The surface this nanobody covers on the peptidylprolyl isomerase of Heterostelium pallidum is an aromatic hollow, bordered by loops and short helices that mix hydrophobic and charged side chains. All structures here are computed, and every gain or loss in binding is a prediction, not a measurement.

Target: MGVDKVVIKAGNGIKPPKGVTVTVHYIGKLKDGTIFDNSIKKGVPYTFKLGFGKVIKGWDQGVAEMSVGEKAELTITPDLGYGARGIPGVIPGNSVLIFEVELITFK

Starting nanobody: QVQLAESGGGLVQPGGSLRLSCSASGGFDGIQYIGWYRQAPGKQRELVASIFEIFGERTNYADSVKGRFTISRDNVEKRVYLEMNNLKPEDTAVYYCNALLDDLDYWGQGTQVTVSS

Residues are numbered sequentially along each chain, not by an antibody scheme. Every substitution is in the binder, and the starting design is the first running best.

## Round 1

What happens when Y33S, F55L, R58S and L100P change all three CDRs at once?

Prediction: The variant ranks far lower, and no reliable pose emerges. In the starting binder, Tyr33 rests on target Ile87 and Pro88, Phe55 sits in the hollow, Arg58 pairs with target Asp37, and Leu100 lies against target Arg85. Shrinking all four probably removes too much support, though their shares cannot be separated.

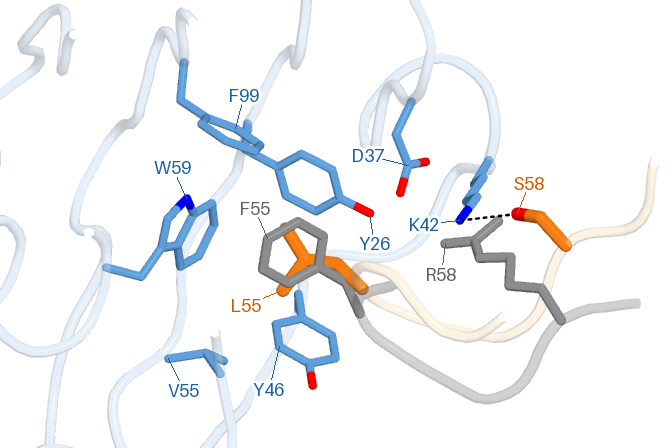
F55L and R58S near target Tyr26, Asp37 and Trp59, with old side chains gray, new ones orange and target residues blue. These views use one predicted model apiece and draw its polar contacts as dashes; the text counts only contacts that most of the models share.

## Round 2

Binder Glu53 in CDR2 only grazes target Tyr82. What does E53I do?

Prediction: Predicted binding is reduced, and the model cannot place the binder with confidence. So faint an original contact does not explain the loss.

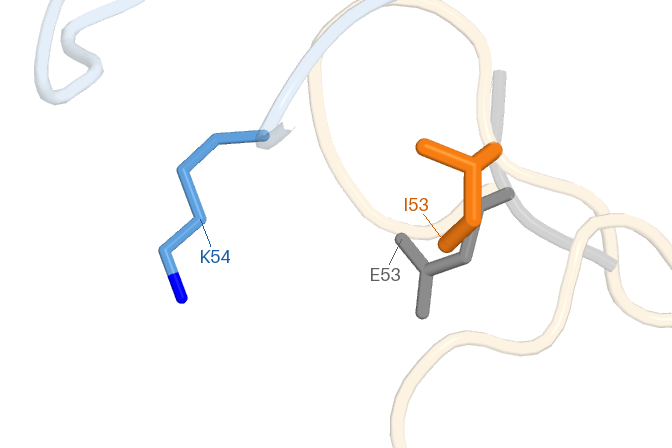
E53I beside target Lys54.

## Round 3

How does Y33P fare by itself in CDR1?

Prediction: It underperforms in silico, leaving the pose uncertain. Proline removes the aromatic ring that lay on target Ile87 and Pro88 and also constrains the backbone. Either effect could be responsible.

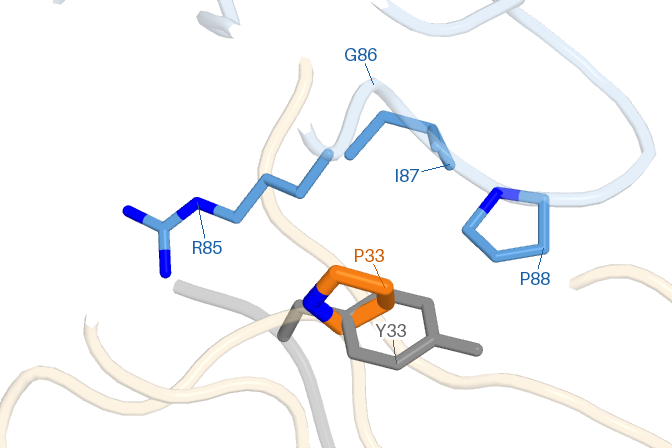
Y33P beside target Arg85, Ile87 and Pro88.

## Round 4

What follows from F52S, which puts a small polar side chain in CDR2?

Prediction: Predicted affinity is lower, with no dependable pose. Binder Phe52 covers target Ile87 and Val90, and serine is probably too short and polar to shield that hydrophobic patch.

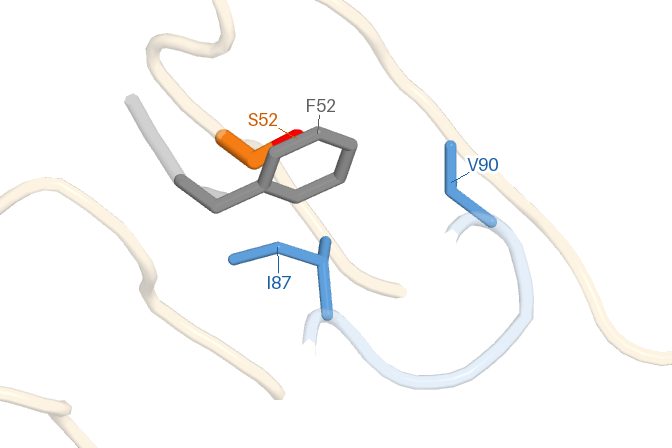
F52S beside target Ile87 and Val90.

## Round 5

How does the hollow respond to F55M?

Prediction: The substitution is predicted to be tolerated, ranking about level, and the starting design stays the running best. Methionine keeps phenylalanine's contacts with target Tyr26, Tyr46, Trp59 and Phe99 but loses Val55. Binder Arg58 gains a hydrogen bond to the backbone of target Phe36. A flexible hydrophobic chain can apparently stand in for the ring.

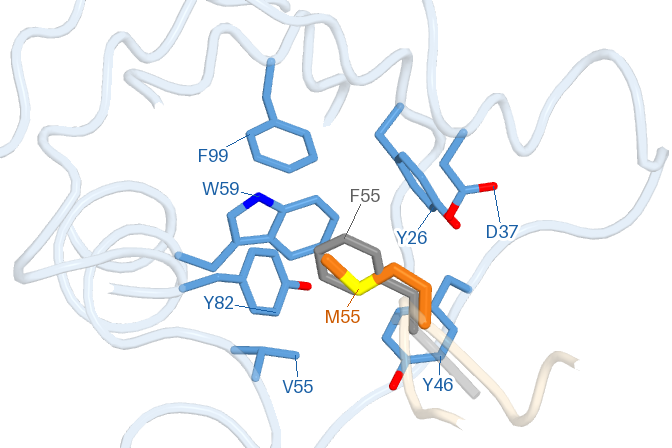
F55M among target Tyr26, Tyr46, Val55, Trp59 and Phe99.

## Round 6

What do Q32L, F55P, G56R and D103L do together?

Prediction: The design ranks higher and becomes the running best. Binder Gln32 merely brushed target Gly53, whereas Leu32 packs against target Val55 and Ile56. Binder Pro55 gives up target Val55 and Phe99 but keeps Tyr26, Tyr46 and Trp59, and its backbone hydrogen-bonds to Tyr46. Proline is a plausible guest for an enzyme that acts on prolyl bonds.

Where glycine hardly reached the target, binder Arg56 lies against target Val44 and bonds to its backbone. Binder Leu103 trades aspartate's hydrogen bond to the target Ala84 backbone for wider packing, across Asp79, Tyr82 and Gly83. Binder Asp29 also gains a salt bridge to target Lys54, and binder Arg58 bonds to the target Phe36 backbone. The credit belongs to the set as a whole.

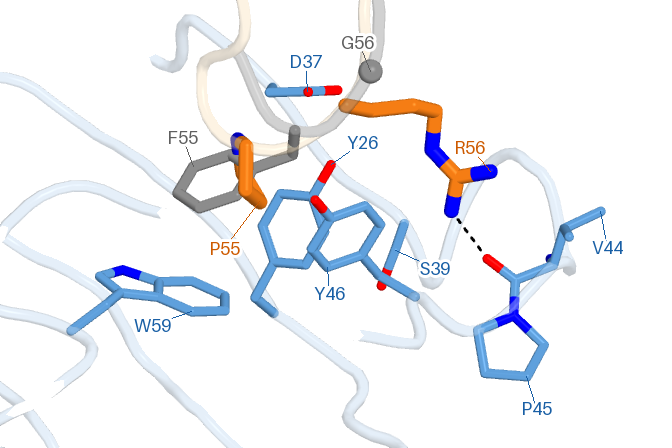
F55P and G56R near target Tyr26, Val44, Tyr46 and Trp59.

## Round 7

Where do P55N, R58F, L103G and D105I leave the design?

Prediction: Predicted binding is sharply reduced, and the pose is unresolved. Polar asparagine replaces the proline in the hollow, and glycine removes the packing of binder Leu103. Phenylalanine and isoleucine cannot reproduce the side-chain bonds of arginine and aspartate, which reached the target's Phe36 backbone and Arg85. Any of these could contribute.

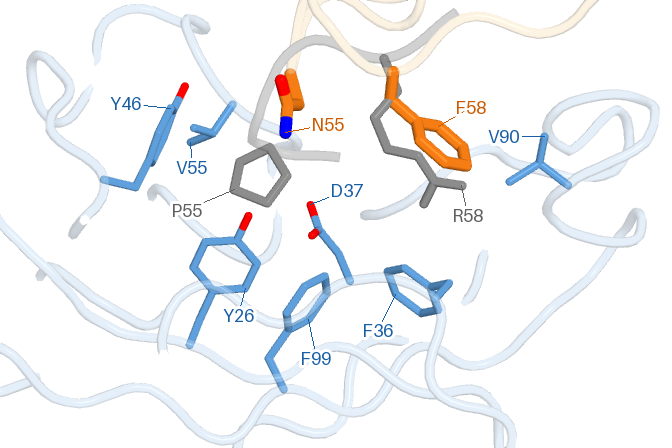
P55N and R58F overlaid on the earlier design's pose, near target Tyr26, Phe36 and Tyr46.

## Round 8

What comes of F52L, E53M, R56P and R58K, all in CDR2?

Prediction: The combination is predicted to be severely damaging. Binder Leu52 still covers target Ile87 and Val90, but Met53 loses the backbone bond that Glu53 now makes to target Tyr82. Binder Pro56 moves to target Phe36 and Asp37, and binder Lys58 to target Val90, without the arginines' hydrogen bonds. Binder Ile54 slides from target Phe36 and Ile91 to Val55 and Ile56. The loop seems to settle into a less favorable position.

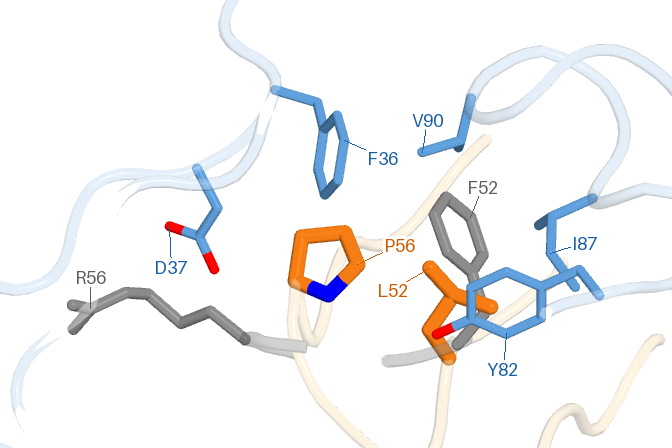
R56P and F52L near target Phe36, Asp37, Ile87 and Val90, with the old binder overlaid on the new pose.

## Round 9

How do Y33F and I34V in CDR1 fare alongside L104K in CDR3?

Prediction: This variant outperforms the running best in silico and replaces it. Binder Phe33 meets target Arg85, Ile87 and Pro88 just as tyrosine did, so the hydroxyl looks dispensable. Binder positions 34 and 104 make no lasting target contact before or after. Framework Leu47 newly reaches target Pro88, but the contacts do not show which substitution helps.

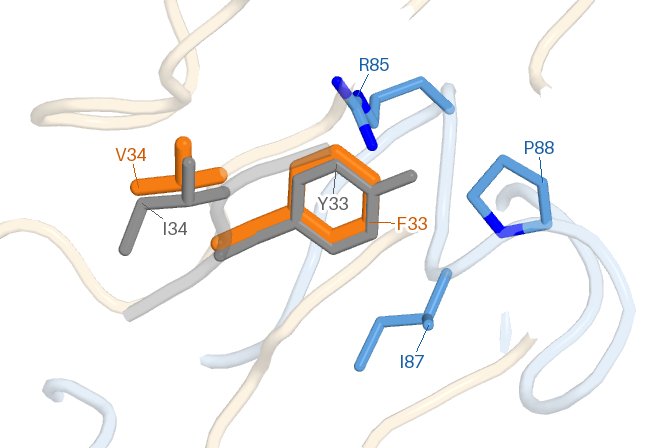
Y33F and I34V near target Arg85, Ile87 and Pro88.

## Round 10

What does E53I do in this new background?

Prediction: It ranks lower. The backbone hydrogen bond to target Tyr82 survives, while binder Leu32 gains packing on Tyr82 and binder Arg56 a bond to target Tyr26. These contacts do not account for the decline. Glutamate may help through its charge or the loop's shape, but that is conjecture.

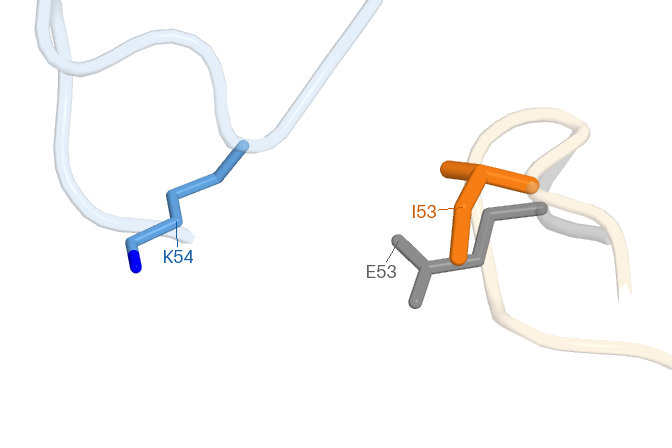
E53I beside target Lys54.

## Round 11

What is the effect of D29E, G30L, F52R and R56K?

Prediction: Predicted affinity is much lower, and no convincing pose is found. D29E and R56K keep their charges but alter the groups that bond to target Lys54 and the Val44 backbone. G30L adds bulk near target Gly53. F52R brings a charge to hydrophobic target Ile87 and Val90, a likely mismatch, though it is not tested alone.

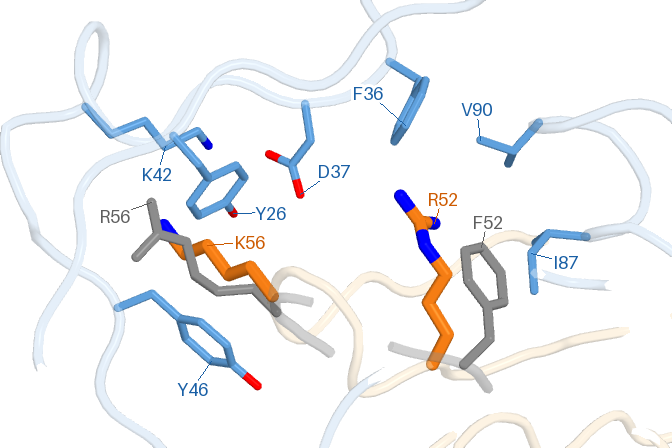
R56K and F52R near target Tyr26, Tyr46, Ile87 and Val90.

## Round 12

How does the design respond to G30L, R56S and D102S?

Prediction: Predicted binding is reduced. Binder Leu30 packs against target Gly53, which glycine only skimmed. Binder Ser56 bonds to target Asp37 and Lys42, replacing arginine's hold on Val44 and Tyr46. Binder Ser102 loses aspartate's salt bridge to target Lys57, and binder Leu103 leaves target Gly83. The new contacts apparently do not repay the lost ones.

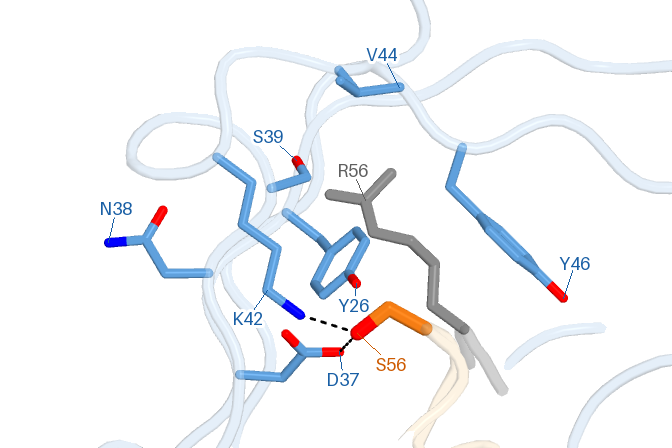
R56S among target Asp37, Lys42, Val44 and Tyr46.

## Round 13

Binder Leu103 lies against target Asp79. What happens with L103K?

Prediction: The substitution is predicted to be damaging. Lysine still touches Asp79 but forms no salt bridge, and it loses target Tyr82 and Gly83. Although binder Asp105 gains packing on target Arg85, position 103 seems better served by a broad hydrophobic contact than by a positive charge.

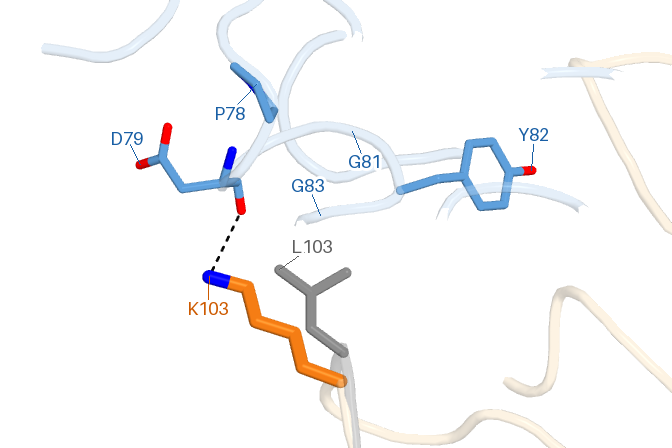
L103K beside target Asp79, Tyr82 and Gly83.

## Round 14

What do F52L, R56L and L103S yield in combination?

Prediction: The variant ranks far lower, without a trustworthy pose. Binder Leu52 offers target Ile87 and Val90 less surface, Leu56 lacks arginine's bonding group for the target Val44 backbone, and Ser103 is small and polar where leucine covered target Tyr82. The losses may add up.

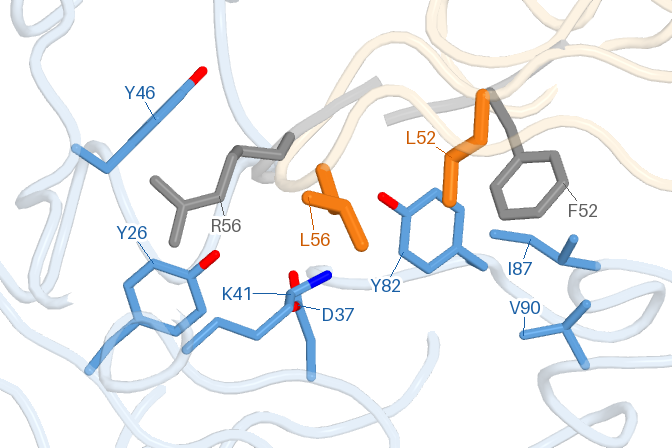
R56L and F52L overlaid on the earlier design's pose, near target Tyr46, Ile87 and Val90.

## Round 15

What happens when L32D, D102G and D105N redistribute the binder's negative charge?

Prediction: The design underperforms heavily in silico, and its placement is uncertain. Aspartate replaces the leucine lying on hydrophobic target Val55 and Ile56, while the charges that paired with target Lys57 and Arg85 disappear. Each change plausibly works against the local chemistry.

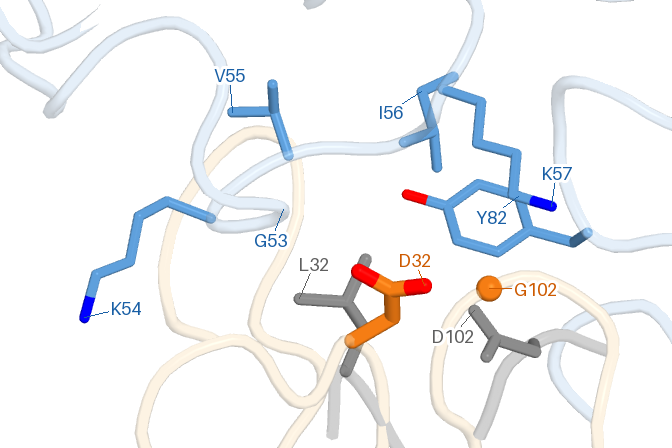
L32D and D102G near target Val55, Ile56 and Lys57.

## Round 16

How do G30L and R56S fare when joined by F33W?

Prediction: Predicted affinity is lower. Binder Trp33 keeps phenylalanine's contacts with target Arg85, Ile87 and Pro88, but binder Ile54 loses target Ile91. As in round 12, binder Leu30 meets target Gly53, and binder Ser56 exchanges target Val44 and Tyr46 for Asp37 and Lys42. The repetition casts suspicion on the shared pair without separating its members.

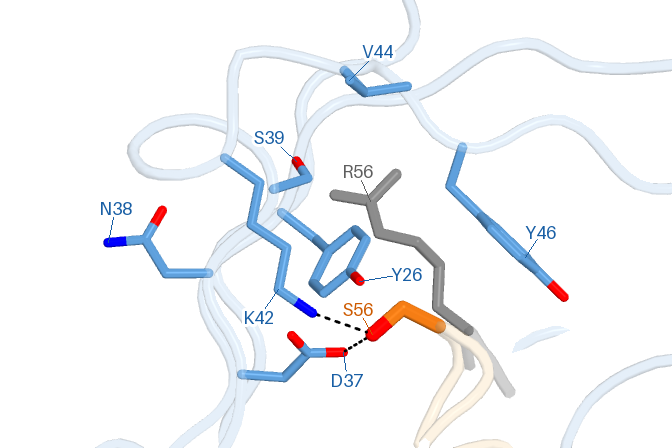
R56S among target Asp37, Lys42, Val44 and Tyr46.

## Round 17

Does it matter where a side chain branches, as in I54L?

Prediction: Predicted binding is improved, and this becomes the running best. Binder Leu54 keeps isoleucine's contacts with target Phe36 and Ile91 and adds Ile87. Binder Leu32 also gains packing on target Lys54 and Tyr82, plus a backbone hydrogen bond to Tyr82. Moving the branch away from the backbone probably improves the fit and lets CDR1 settle closer.

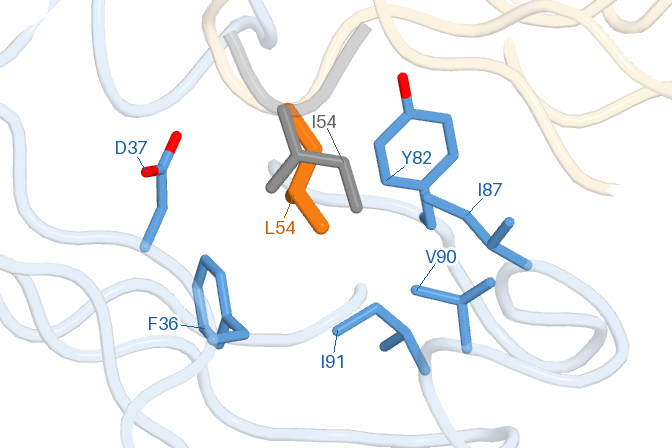
I54L among target Phe36, Ile87 and Ile91.

## Round 18

What results from L32D, F33Y, P55F and R56V?

Prediction: The variant ranks much lower. Binder Asp32 hydrogen-bonds to target Tyr82 but loses leucine's packing, while Tyr33 keeps phenylalanine's contacts. Binder Phe55 leaves target Trp59 and spreads toward Ser39, Lys42 and Val44. Binder Val56 replaces arginine's contacts with a backbone bond to target Asp37. Binder Leu54 shifts from target Phe36 toward Tyr26 and Phe99, and binder Glu53 loses its bond to target Tyr82. Phenylalanine occupied the hollow at the start, so its displacement probably depends on the surrounding changes.

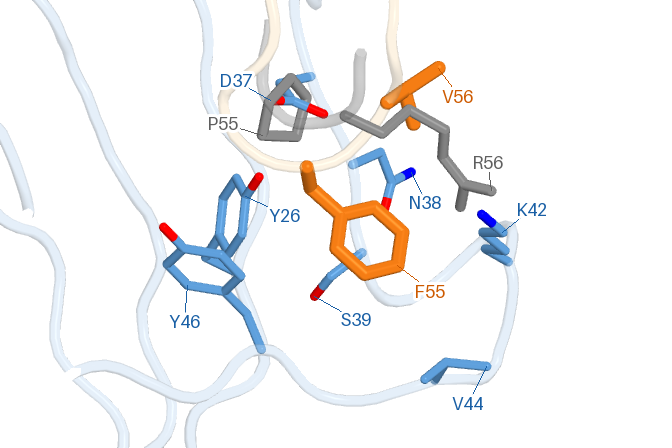
P55F and R56V near target Tyr26, Asp37, Val44 and Tyr46, with the old binder overlaid on the new pose.

## What this target wants

The best design overall comes from round 17 and carries Q32L, Y33F, I34V, I54L, F55P, G56R, D103L and L104K. It ranks far higher than the start, and its interface is predicted with confidence.

Final nanobody: QVQLAESGGGLVQPGGSLRLSCSASGGFDGILFVGWYRQAPGKQRELVASIFELPRERTNYADSVKGRFTISRDNVEKRVYLEMNNLKPEDTAVYYCNALLDLKDYWGQGTQVTVSS

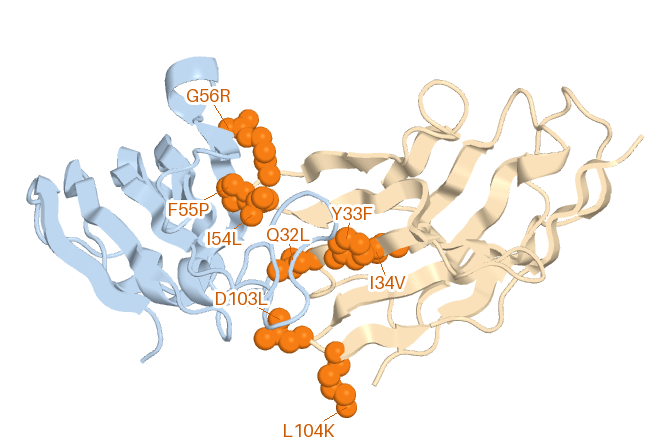
The whole final complex, with the target pale blue, the binder pale orange and side chains that differ from the start as orange spheres.

The predictions favor a hydrophobic center built on CDR2. Binder Pro55 sits among target Tyr26, Tyr46 and Trp59, while binder Phe52 and Leu54 cover target Phe36, Ile87, Val90 and Ile91 between them. They also favor an aromatic ring at binder position 33 against target Ile87 and Pro88, and leucines at binder positions 32 and 103, both touching target Tyr82.

Around that center, the favored design uses binder Arg56 and Arg58 to bond to the target backbone, and binder Asp29, Asp102 and Asp105 to pair with target Lys54, Lys57 and Arg85. Support for these residues, and for Leu32 and Pro55, comes from grouped substitutions and is less certain.

Single substitutions argue against proline at binder position 33, serine at 52, isoleucine at 53 and lysine at 103. More broadly, the predictions favor keeping charges off the hydrophobic patches and preserving the salt bridges at their edges.